Designing a minibinder against a Pseudomonas DUF1493 family protein

Target, a DUF1493 family protein from Pseudomonas: MKLAADLPDNPTLRELVQLLHEEIGLPEHKTVSLKTSINLDLGCNGSDALHLMEVLEEHFGLDLADYDAYRYFQPAGNDPHFKRDAKGRGNKVPLTIGMLYAAINSGQWDTHTLEG

Starting binder: SREEMNEYIRRLLKELDPEERKILRRMLFSVSQEEKEEFYEYLAEKGISDDLDEVLYYLAEFFVHEYGREEFPEFYEAVLKLRKKKKKKKKKKQ

Structure prediction before any mutation:
Amino acid sequence: MKLAADLPDNPTLRELVQLLHEEIGLPEHKTVSLKTSINLDLGCNGSDALHLMEVLEEHFGLDLADYDAYRYFQPAGNDPHFKRDAKGRGNKVPLTIGMLYAAINSGQWDTHTLEG
Amino acid sequence: SREEMNEYIRRLLKELDPEERKILRRMLFSVSQEEKEEFYEYLAEKGISDDLDEVLYYLAEFFVHEYGREEFPEFYEAVLKLRKKKKKKKKKKQ
């Protein structure tokens, strides 16, 4: 995997990138940066997204009470015509590696702050 | 309010044992903020804010039954296992 030159060189970010690679896989031939969205650019969704957020919460001790899975990820369901899933699938906010890094550094998911 | 709900969720996650916490966490990480707010209002209507056995039961009933989440059988199975455990562990009638 290739990392963009503008990525900060520190242990926290290296751990995050390693966990992302282990849980959802990082593209071999694409450069990964803080602007890379794990949901839109890397296609993380469904049960993979659920598992990733569990791992991140547990490994980094994140407070995810404000986290809204449907804001970022496609639902895990197998029926794309389920009415709530259909509305949610068309309107995802990018969840970037930079947002995850910021949440880890603060220890808390704060949707307004991370996206703002 | 959203902040009140988030504080309640934090308290709930803190007070549950590890197995119960994992089940609750998985359900909460799989739903929208809107669904969490609806669940919080549902609990307020039932008056079940301090009884953890009841909260887990109504959480499962709310999401599996009220939303028809047939594609989430793992949540339903987890709830059934949890309910069986609570019945086995109950030494008092409540």
């Amino acid at each position: 995997m290739k990392l963009a030159a503008d990525l900060p060189d520190n242990p926290t970010l290296r751990e995050l990138v390693q966990l992302l690679h282990e849980e959802i896989g990082l593209p071999e031939h694409k450069t990964v940066s803080l602007k890379t969205s794990i949901n839109l650019d890397l296609g993380c969704n469904g049960s993979d997204a659920l598992h990733l957020m569990e791992v991140l919460e547990e490994h980094f001790g994140l407070d995810l009470a404000d986290y809204d899975a449907y804001r970022y990820f496609q639902p895990a369901g197998n029926d794309p015509h389920f009415k709530r899933d259909a509305k949610g699938r068309g309107n995802k906010v990018p969840l970037t590696i930079g947002m995850l890094y910021a949440a880890i550094n603060s220890g808390q998911w704060d949707t307004h702050t991370l996206e703002g | 309010s959203r902040e009140e709900m988030n504080e309640y969720i934090r308290r709930l996650l803190k007070e549950l044992d590890p197995e119960e916490r994992k089940i609750l966490r998985r359900m909460l990480f799989s739903v929208s903020q809107e669904e969490k707010e609806e669940f919080y209002e549902y609990l307020a209507e039932k008056g079940i804010s301090d009884d953890l056995d009841e909260v887990l039961y109504y959480l499962a009933e709310f999401f599996v039954h009220e939303y028809g989440r047939e594609e989430f059988p793992e949540f339903y199975e987890a709830v059934l296992k949890l309910r069986k455990k609570k019945k086995k562990k109950k030494k008092k009638k409540q």

All structures here are computed, and the effects on binding are predictions that no experiment has tested.

1. What does R69→Q, in the binder's fifth helix, do? Predicted binding is essentially unchanged. The starting design has no reliable placement on the target, and the new Q69 finds no lasting partner there. The starting design remains the reference, the best design so far, on which each step is built and against which it is judged.

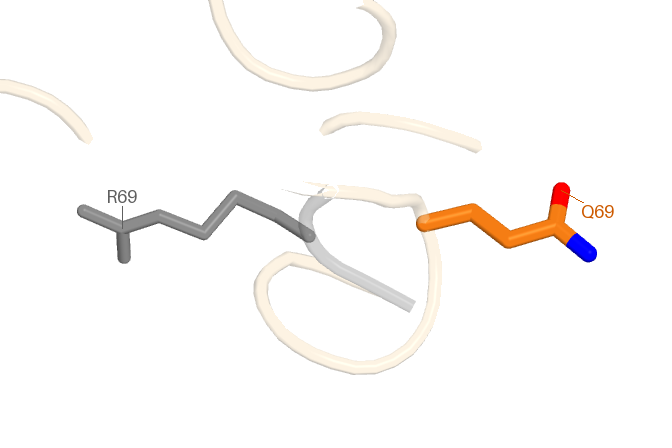
R69→Q, with the old binder overlaid on the new pose, the old side chain gray and the new one orange; target residues, blue in other close-ups, are too distant to appear. In every panel, a dashed line is a polar contact in that particular model; the text counts only contacts that most of the models share.

2. How does R10→Y, in the binder's first helix, fare? It gives a predicted loss and is dropped. An aromatic ring replaces a positive charge, but neither version can be placed reliably on the target, so contacts cannot explain the difference.

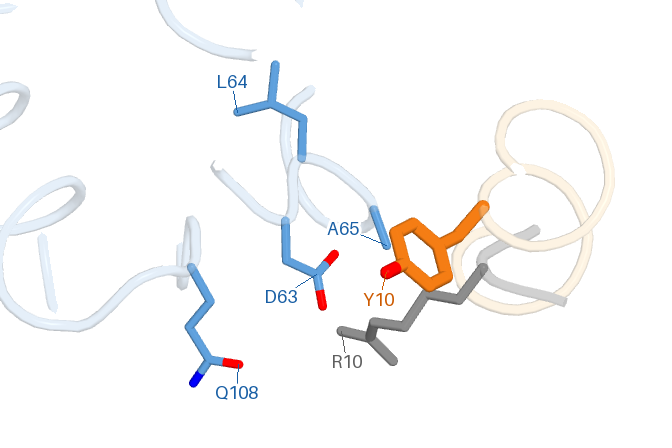
R10→Y beside target D63, L64, A65 and Q108.

3. What follows from S30→Q in the binder's second helix? This mutation is predicted to boost binding and enters the reference. The binder now has a defined position, with Q30 resting against target L50. The longer side chain plausibly reaches a nonpolar surface that serine is too short to cover.

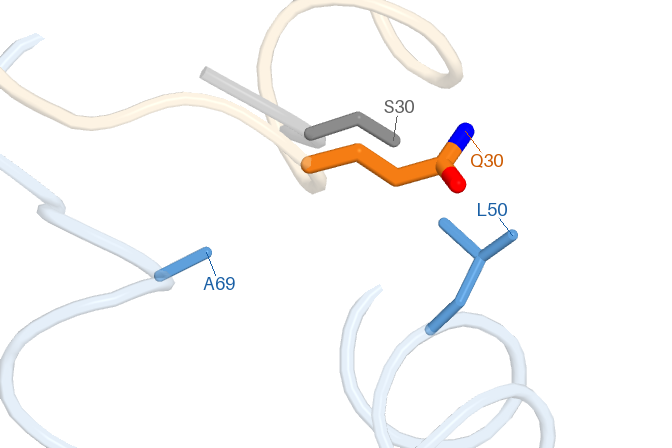
S30→Q with target L50 and A69.

4. What if the first helix takes both N6→T and R10→E? The predicted loss is large, and neither is kept. In the reference, binder N6 hydrogen-bonds to target D66, binder R10 forms a salt bridge with target D63, and both touch target A65. The variant has no dependable docking position. A glutamate facing that aspartate would probably be repelled, though the two mutations cannot be judged separately.

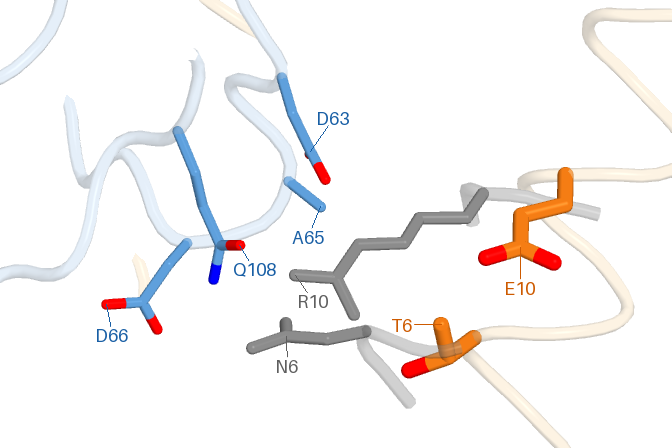
N6→T and R10→E, overlaid on the earlier pose, near target D63, A65 and D66.

5. How does the binder respond to R25→S in its second helix with F62→L in its fourth? Predicted affinity is much lower, so the reference stands. Binder R25 had a salt bridge to target E57, whereas binder F62 had no consistent target partner, and the variant's placement becomes uncertain. Losing the charge pair may matter, but so may altered packing within the binder.

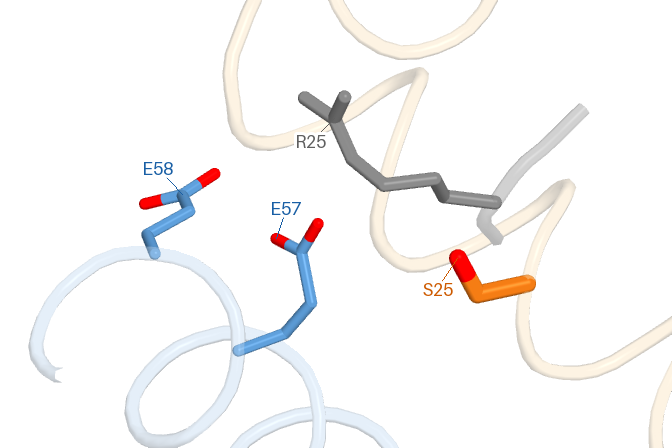
R25→S, overlaid on the earlier pose, with target E57 and E58.

6. What is the effect of F29→L in the second helix? It is predicted to stabilize the complex and is carried forward. Binder F29 lay against target L50, M53, E54, E57 and L64. Leucine keeps target L50, M53 and E54 and trades the others for target Y67, while binder E71 gains a salt bridge to target R84. The smaller hydrophobic side chain may let the helix sit more comfortably on this patch.

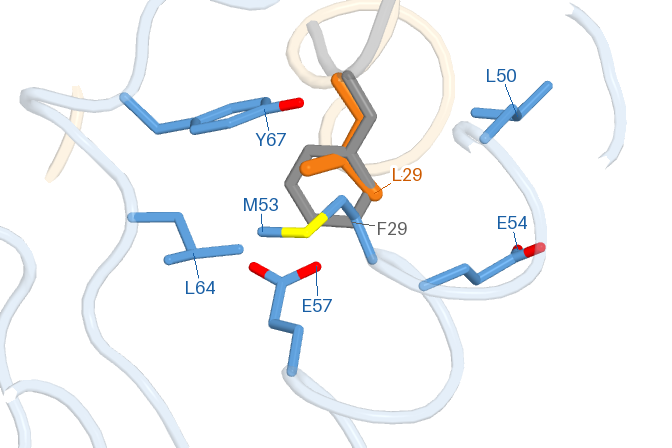
F29→L among target L50, M53, E54, E57, L64 and Y67.

7. Does R26→I, in the same helix, make a difference? Predicted affinity stays about level, and the reference keeps arginine. Isoleucine still touches target E54 but cannot form arginine's salt bridge to it. Binder R25 meanwhile pairs with target E58, which may compensate.

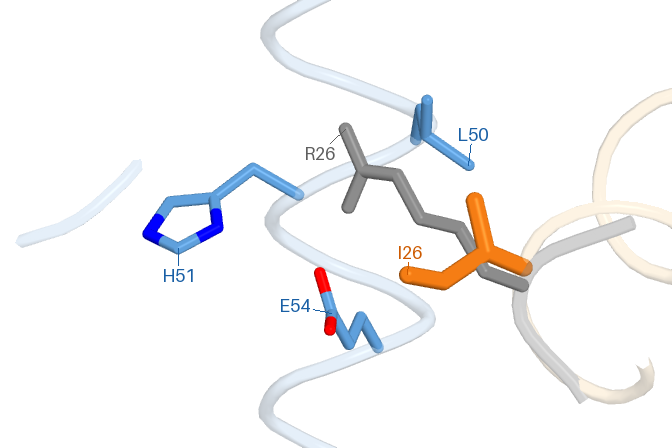
R26→I near target L50, H51 and E54.

8. What comes of N6→K together with L13→K, both in the first helix? The result is a large predicted gain, and both join the reference. Binder K6 stays against target A65 and replaces asparagine's hydrogen bond to target D66 with a salt bridge. Binder K13 pairs with target E57, where leucine had no regular contact. Elsewhere, binder E71 gives up its salt bridge to target R84 but gains contact with target F82 and K83, and binder K36 loses its bond to the backbone of target A65. Both lysines appear to complement an acidic surface, though their separate contributions are unknown.

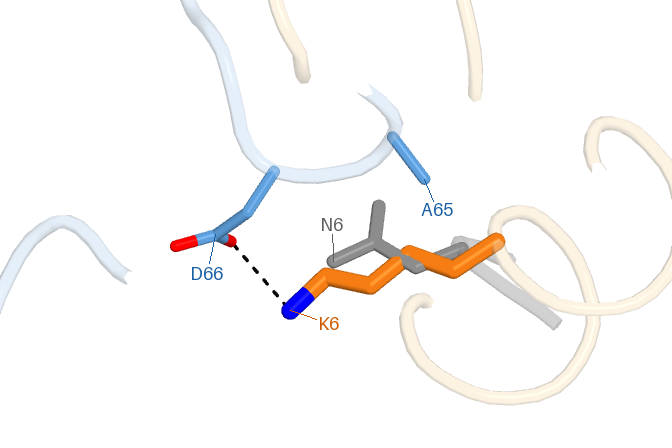
N6→K with target A65 and D66.

9. What happens with R10→K in the first helix and Q30→N in the second? Predicted binding is sharply reduced, and the pair is discarded. Binder K10 retains the salt bridge to target D63 but lacks arginine's packing against target D63 and A65. Binder Q30 had touched target L50 and bonded through its backbone to target R84; N30 instead meets target P75 and A76. The binder shifts, and despite new polar contacts elsewhere, its L29 leaves target L50. Preserving charge and polarity evidently need not preserve fit.

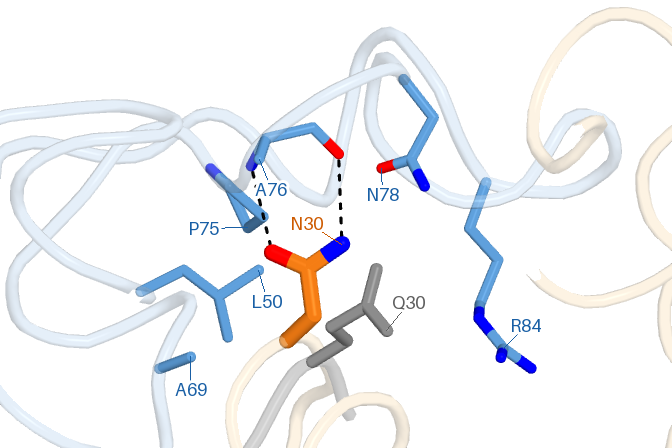
Q30→N with target L50, A69, P75, A76, N78 and R84.

10. And Q30→N alone? It is predicted to diminish binding, so glutamine stays. Shorter by one methylene, N30 only grazes target L50, A69 and Y70, and the backbone bond to target R84 disappears. Binder Y67 and E71 also lose hold of target K83. Reach seems to matter at position 30, and the steeper fall in step 9 suggests that R10→K added a cost there.

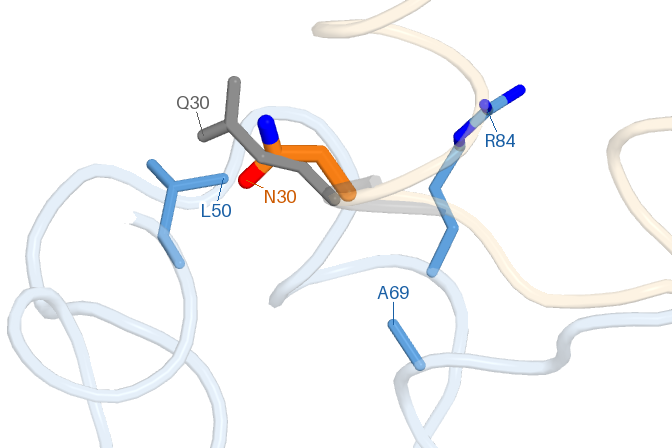
Q30→N beside target L50, A69 and R84.

11. How do R69→K and E71→S, both in the fifth helix, affect the complex? There is no clear predicted gain or loss, and neither is adopted. Binder position 69 remains without a regular partner. Binder E71 had contacted target F82, K83 and R84, with a hydrogen bond to the K83 backbone, while serine merely brushes R84. Those glutamate contacts therefore look dispensable in this setting.

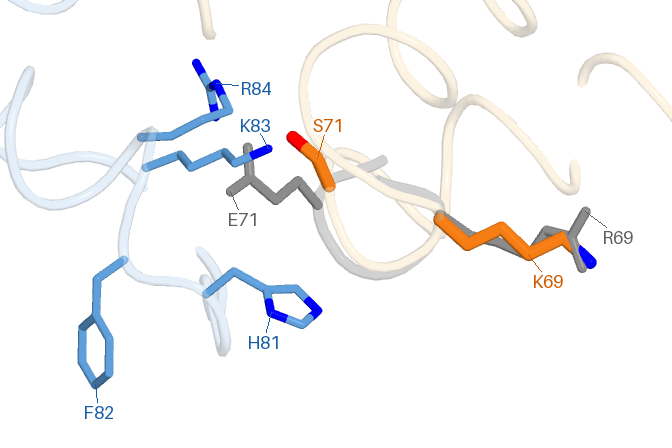
R69→K and E71→S with target H81, F82, K83 and R84.

12. Where does L29→F in the second helix, combined with E71→K in the fifth, lead? The pair is predicted to destabilize the complex strongly and is set aside. Binder F29 adds target E57 and L64 to leucine's contacts. Binder K71 keeps target F82 and pairs with target D85, but leaves target K83 and R84. The backbone hydrogen bond between binder V31 and target A69 is lost. A poorer fit for the bulky ring would agree with step 6, although the charge reversal may also contribute.

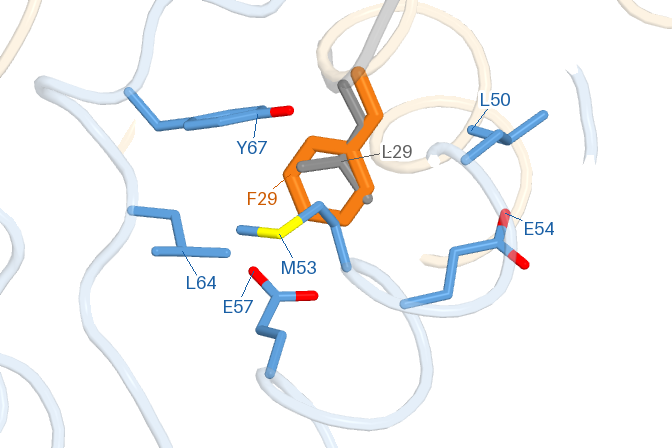
L29→F among target L50, M53, E54, E57, L64 and Y67.

13. What about E34→D in the third helix with E66→H in the fourth? Predicted binding is much the same, leaving the reference as it is. The shorter D34 loses the salt bridge to target K87. Binder H66 skims target K83, where glutamate had no stable contact, and binder R25 gains a salt bridge to target E57. The lost bridge seems either minor or offset by these changes.

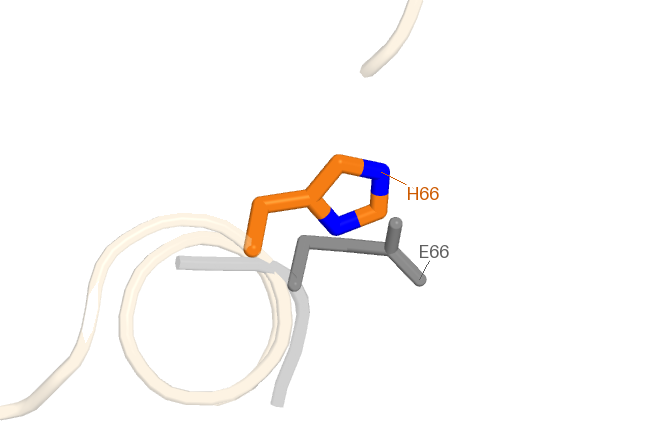
E66→H, with no target residue near enough to be shown.

14. What does E35→Y do in the third helix? It brings a large predicted loss and is not kept. Binder E35 lay against target Y70 and formed a salt bridge with target R84; with tyrosine, the binder has no well-defined position. The neutral ring cannot replace that charge pair and may also be too bulky for the site.

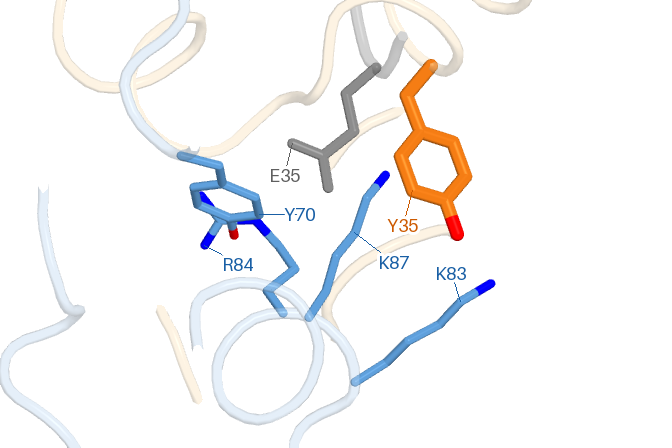
E35→Y, overlaid on the earlier pose, with target Y70, K83, R84 and K87.

15. How does E35→D fare when paired with R10→K in the first helix? Predicted affinity is far lower, and both are rejected. Binder D35 scarcely reaches target Y70 and makes no salt bridge to target R84. Binder K10 again pairs with target D63 without arginine's packing, and binder E70 leaves target F82. Since both charges are preserved, length and shape are the likely issue, but neither mutation is tested alone.

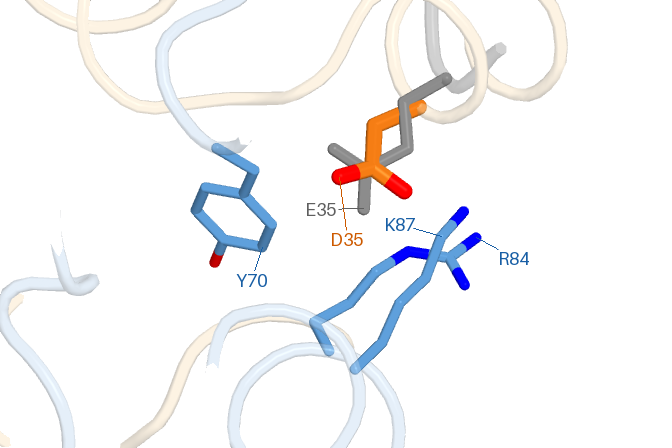
E35→D near target Y70, R84 and K87.

16. What results from Q30→I in the second helix? Predicted binding is reduced, and the reference retains Q30. Isoleucine still packs against target L50, but the backbone bond to target R84 is gone. Some contacts appear elsewhere, while binder R26, Q33 and E70 lose their packing against target E54, Y67 and F82, respectively. Branching close to the backbone may alter how the binder sits.

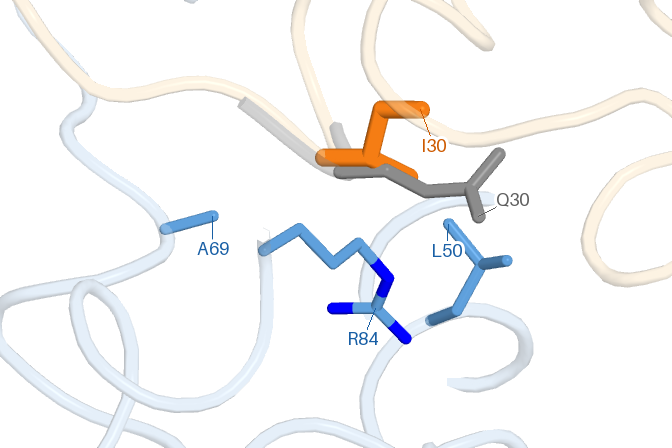
Q30→I with target L50, A69 and R84.

17. What if the loop between the binder's second and third helices takes V31→Y and S32→R? Together they are predicted to diminish binding greatly, and the loop stays as it was. Binder V31 had a backbone-to-backbone hydrogen bond with target A69, and binder S32 sat against target Y70. The variant cannot be docked with confidence. A loop this close to the target may lack room for one or both larger side chains.

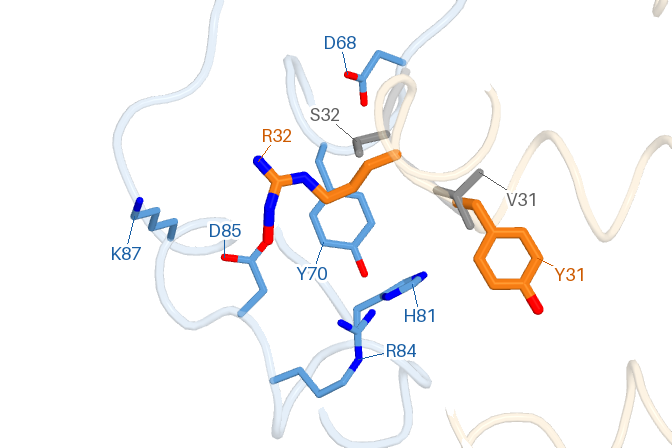
V31→Y and S32→R with target D68, Y70, H81, R84, D85 and K87.

18. How do K36→R in the third helix and F72→L in the fifth play out? The complex is predicted to be strongly destabilized, so neither is retained. Binder R36 keeps lysine's hydrogen bond to the backbone of target Y67 and also reaches that of target A65. Binder L72 loses phenylalanine's contact with target R84. The binder shifts, breaking its V31 bond to target A69 and its packing against target Y67 and K83. Either mutation could drive this movement, which the added hydrogen bond apparently cannot offset.

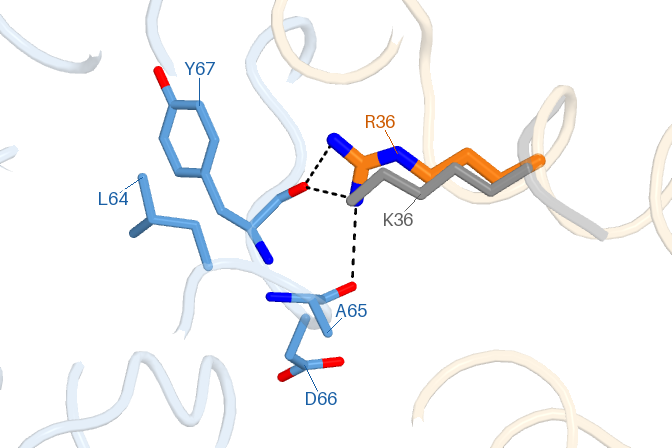
K36→R beside target L64, A65, D66 and Y67.

The best design overall is the reference from step 8, carrying N6→K, L13→K, F29→L and S30→Q. Its predicted binding is greatly improved over the start, and its interface is modeled with confidence.

Final binder: SREEMKEYIRRLKKELDPEERKILRRMLLQVSQEEKEEFYEYLAEKGISDDLDEVLYYLAEFFVHEYGREEFPEFYEAVLKLRKKKKKKKKKKQ

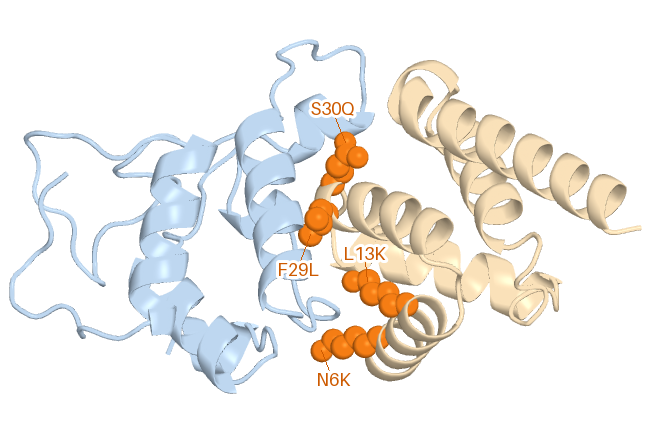
The final complex, with the target pale blue, the binder pale orange and side chains that differ from the start as orange spheres.

What does this target want from a binder? The predictions favor positive side chains facing its acidic surface: binder K6, R10 and K13 pair with target D66, D63 and E57, respectively. Arginine appears preferable at position 10, where it supplies packing as well as charge. Binder R25 and R26 lie against target E57 and E54, although position 26 also tolerates isoleucine. At the nonpolar patch around target L50 and M53, the predictions favor leucine over phenylalanine at binder position 29, and glutamine over serine, asparagine or isoleucine at position 30.

They also favor leaving the binder's adjoining loop and third helix closely fitted to target A65 through Y70. That means compact V31 and S32, the hydrogen bonds of Q33 and K36, and a glutamate at position 35 long enough to pair with target R84. Binder F72 also meets that arginine and may be worth preserving, whereas binder positions 34, 66, 69 and 71 accept some substitutions with little predicted effect.

The predictions argue against tyrosine at binder position 35 and, on the evidence of paired mutations, against an acid at position 10, removing the charge at 25 or enlarging the loop residues. Even conservative swaps call for care, because a side chain with the same charge but a different reach may disturb contacts across the interface.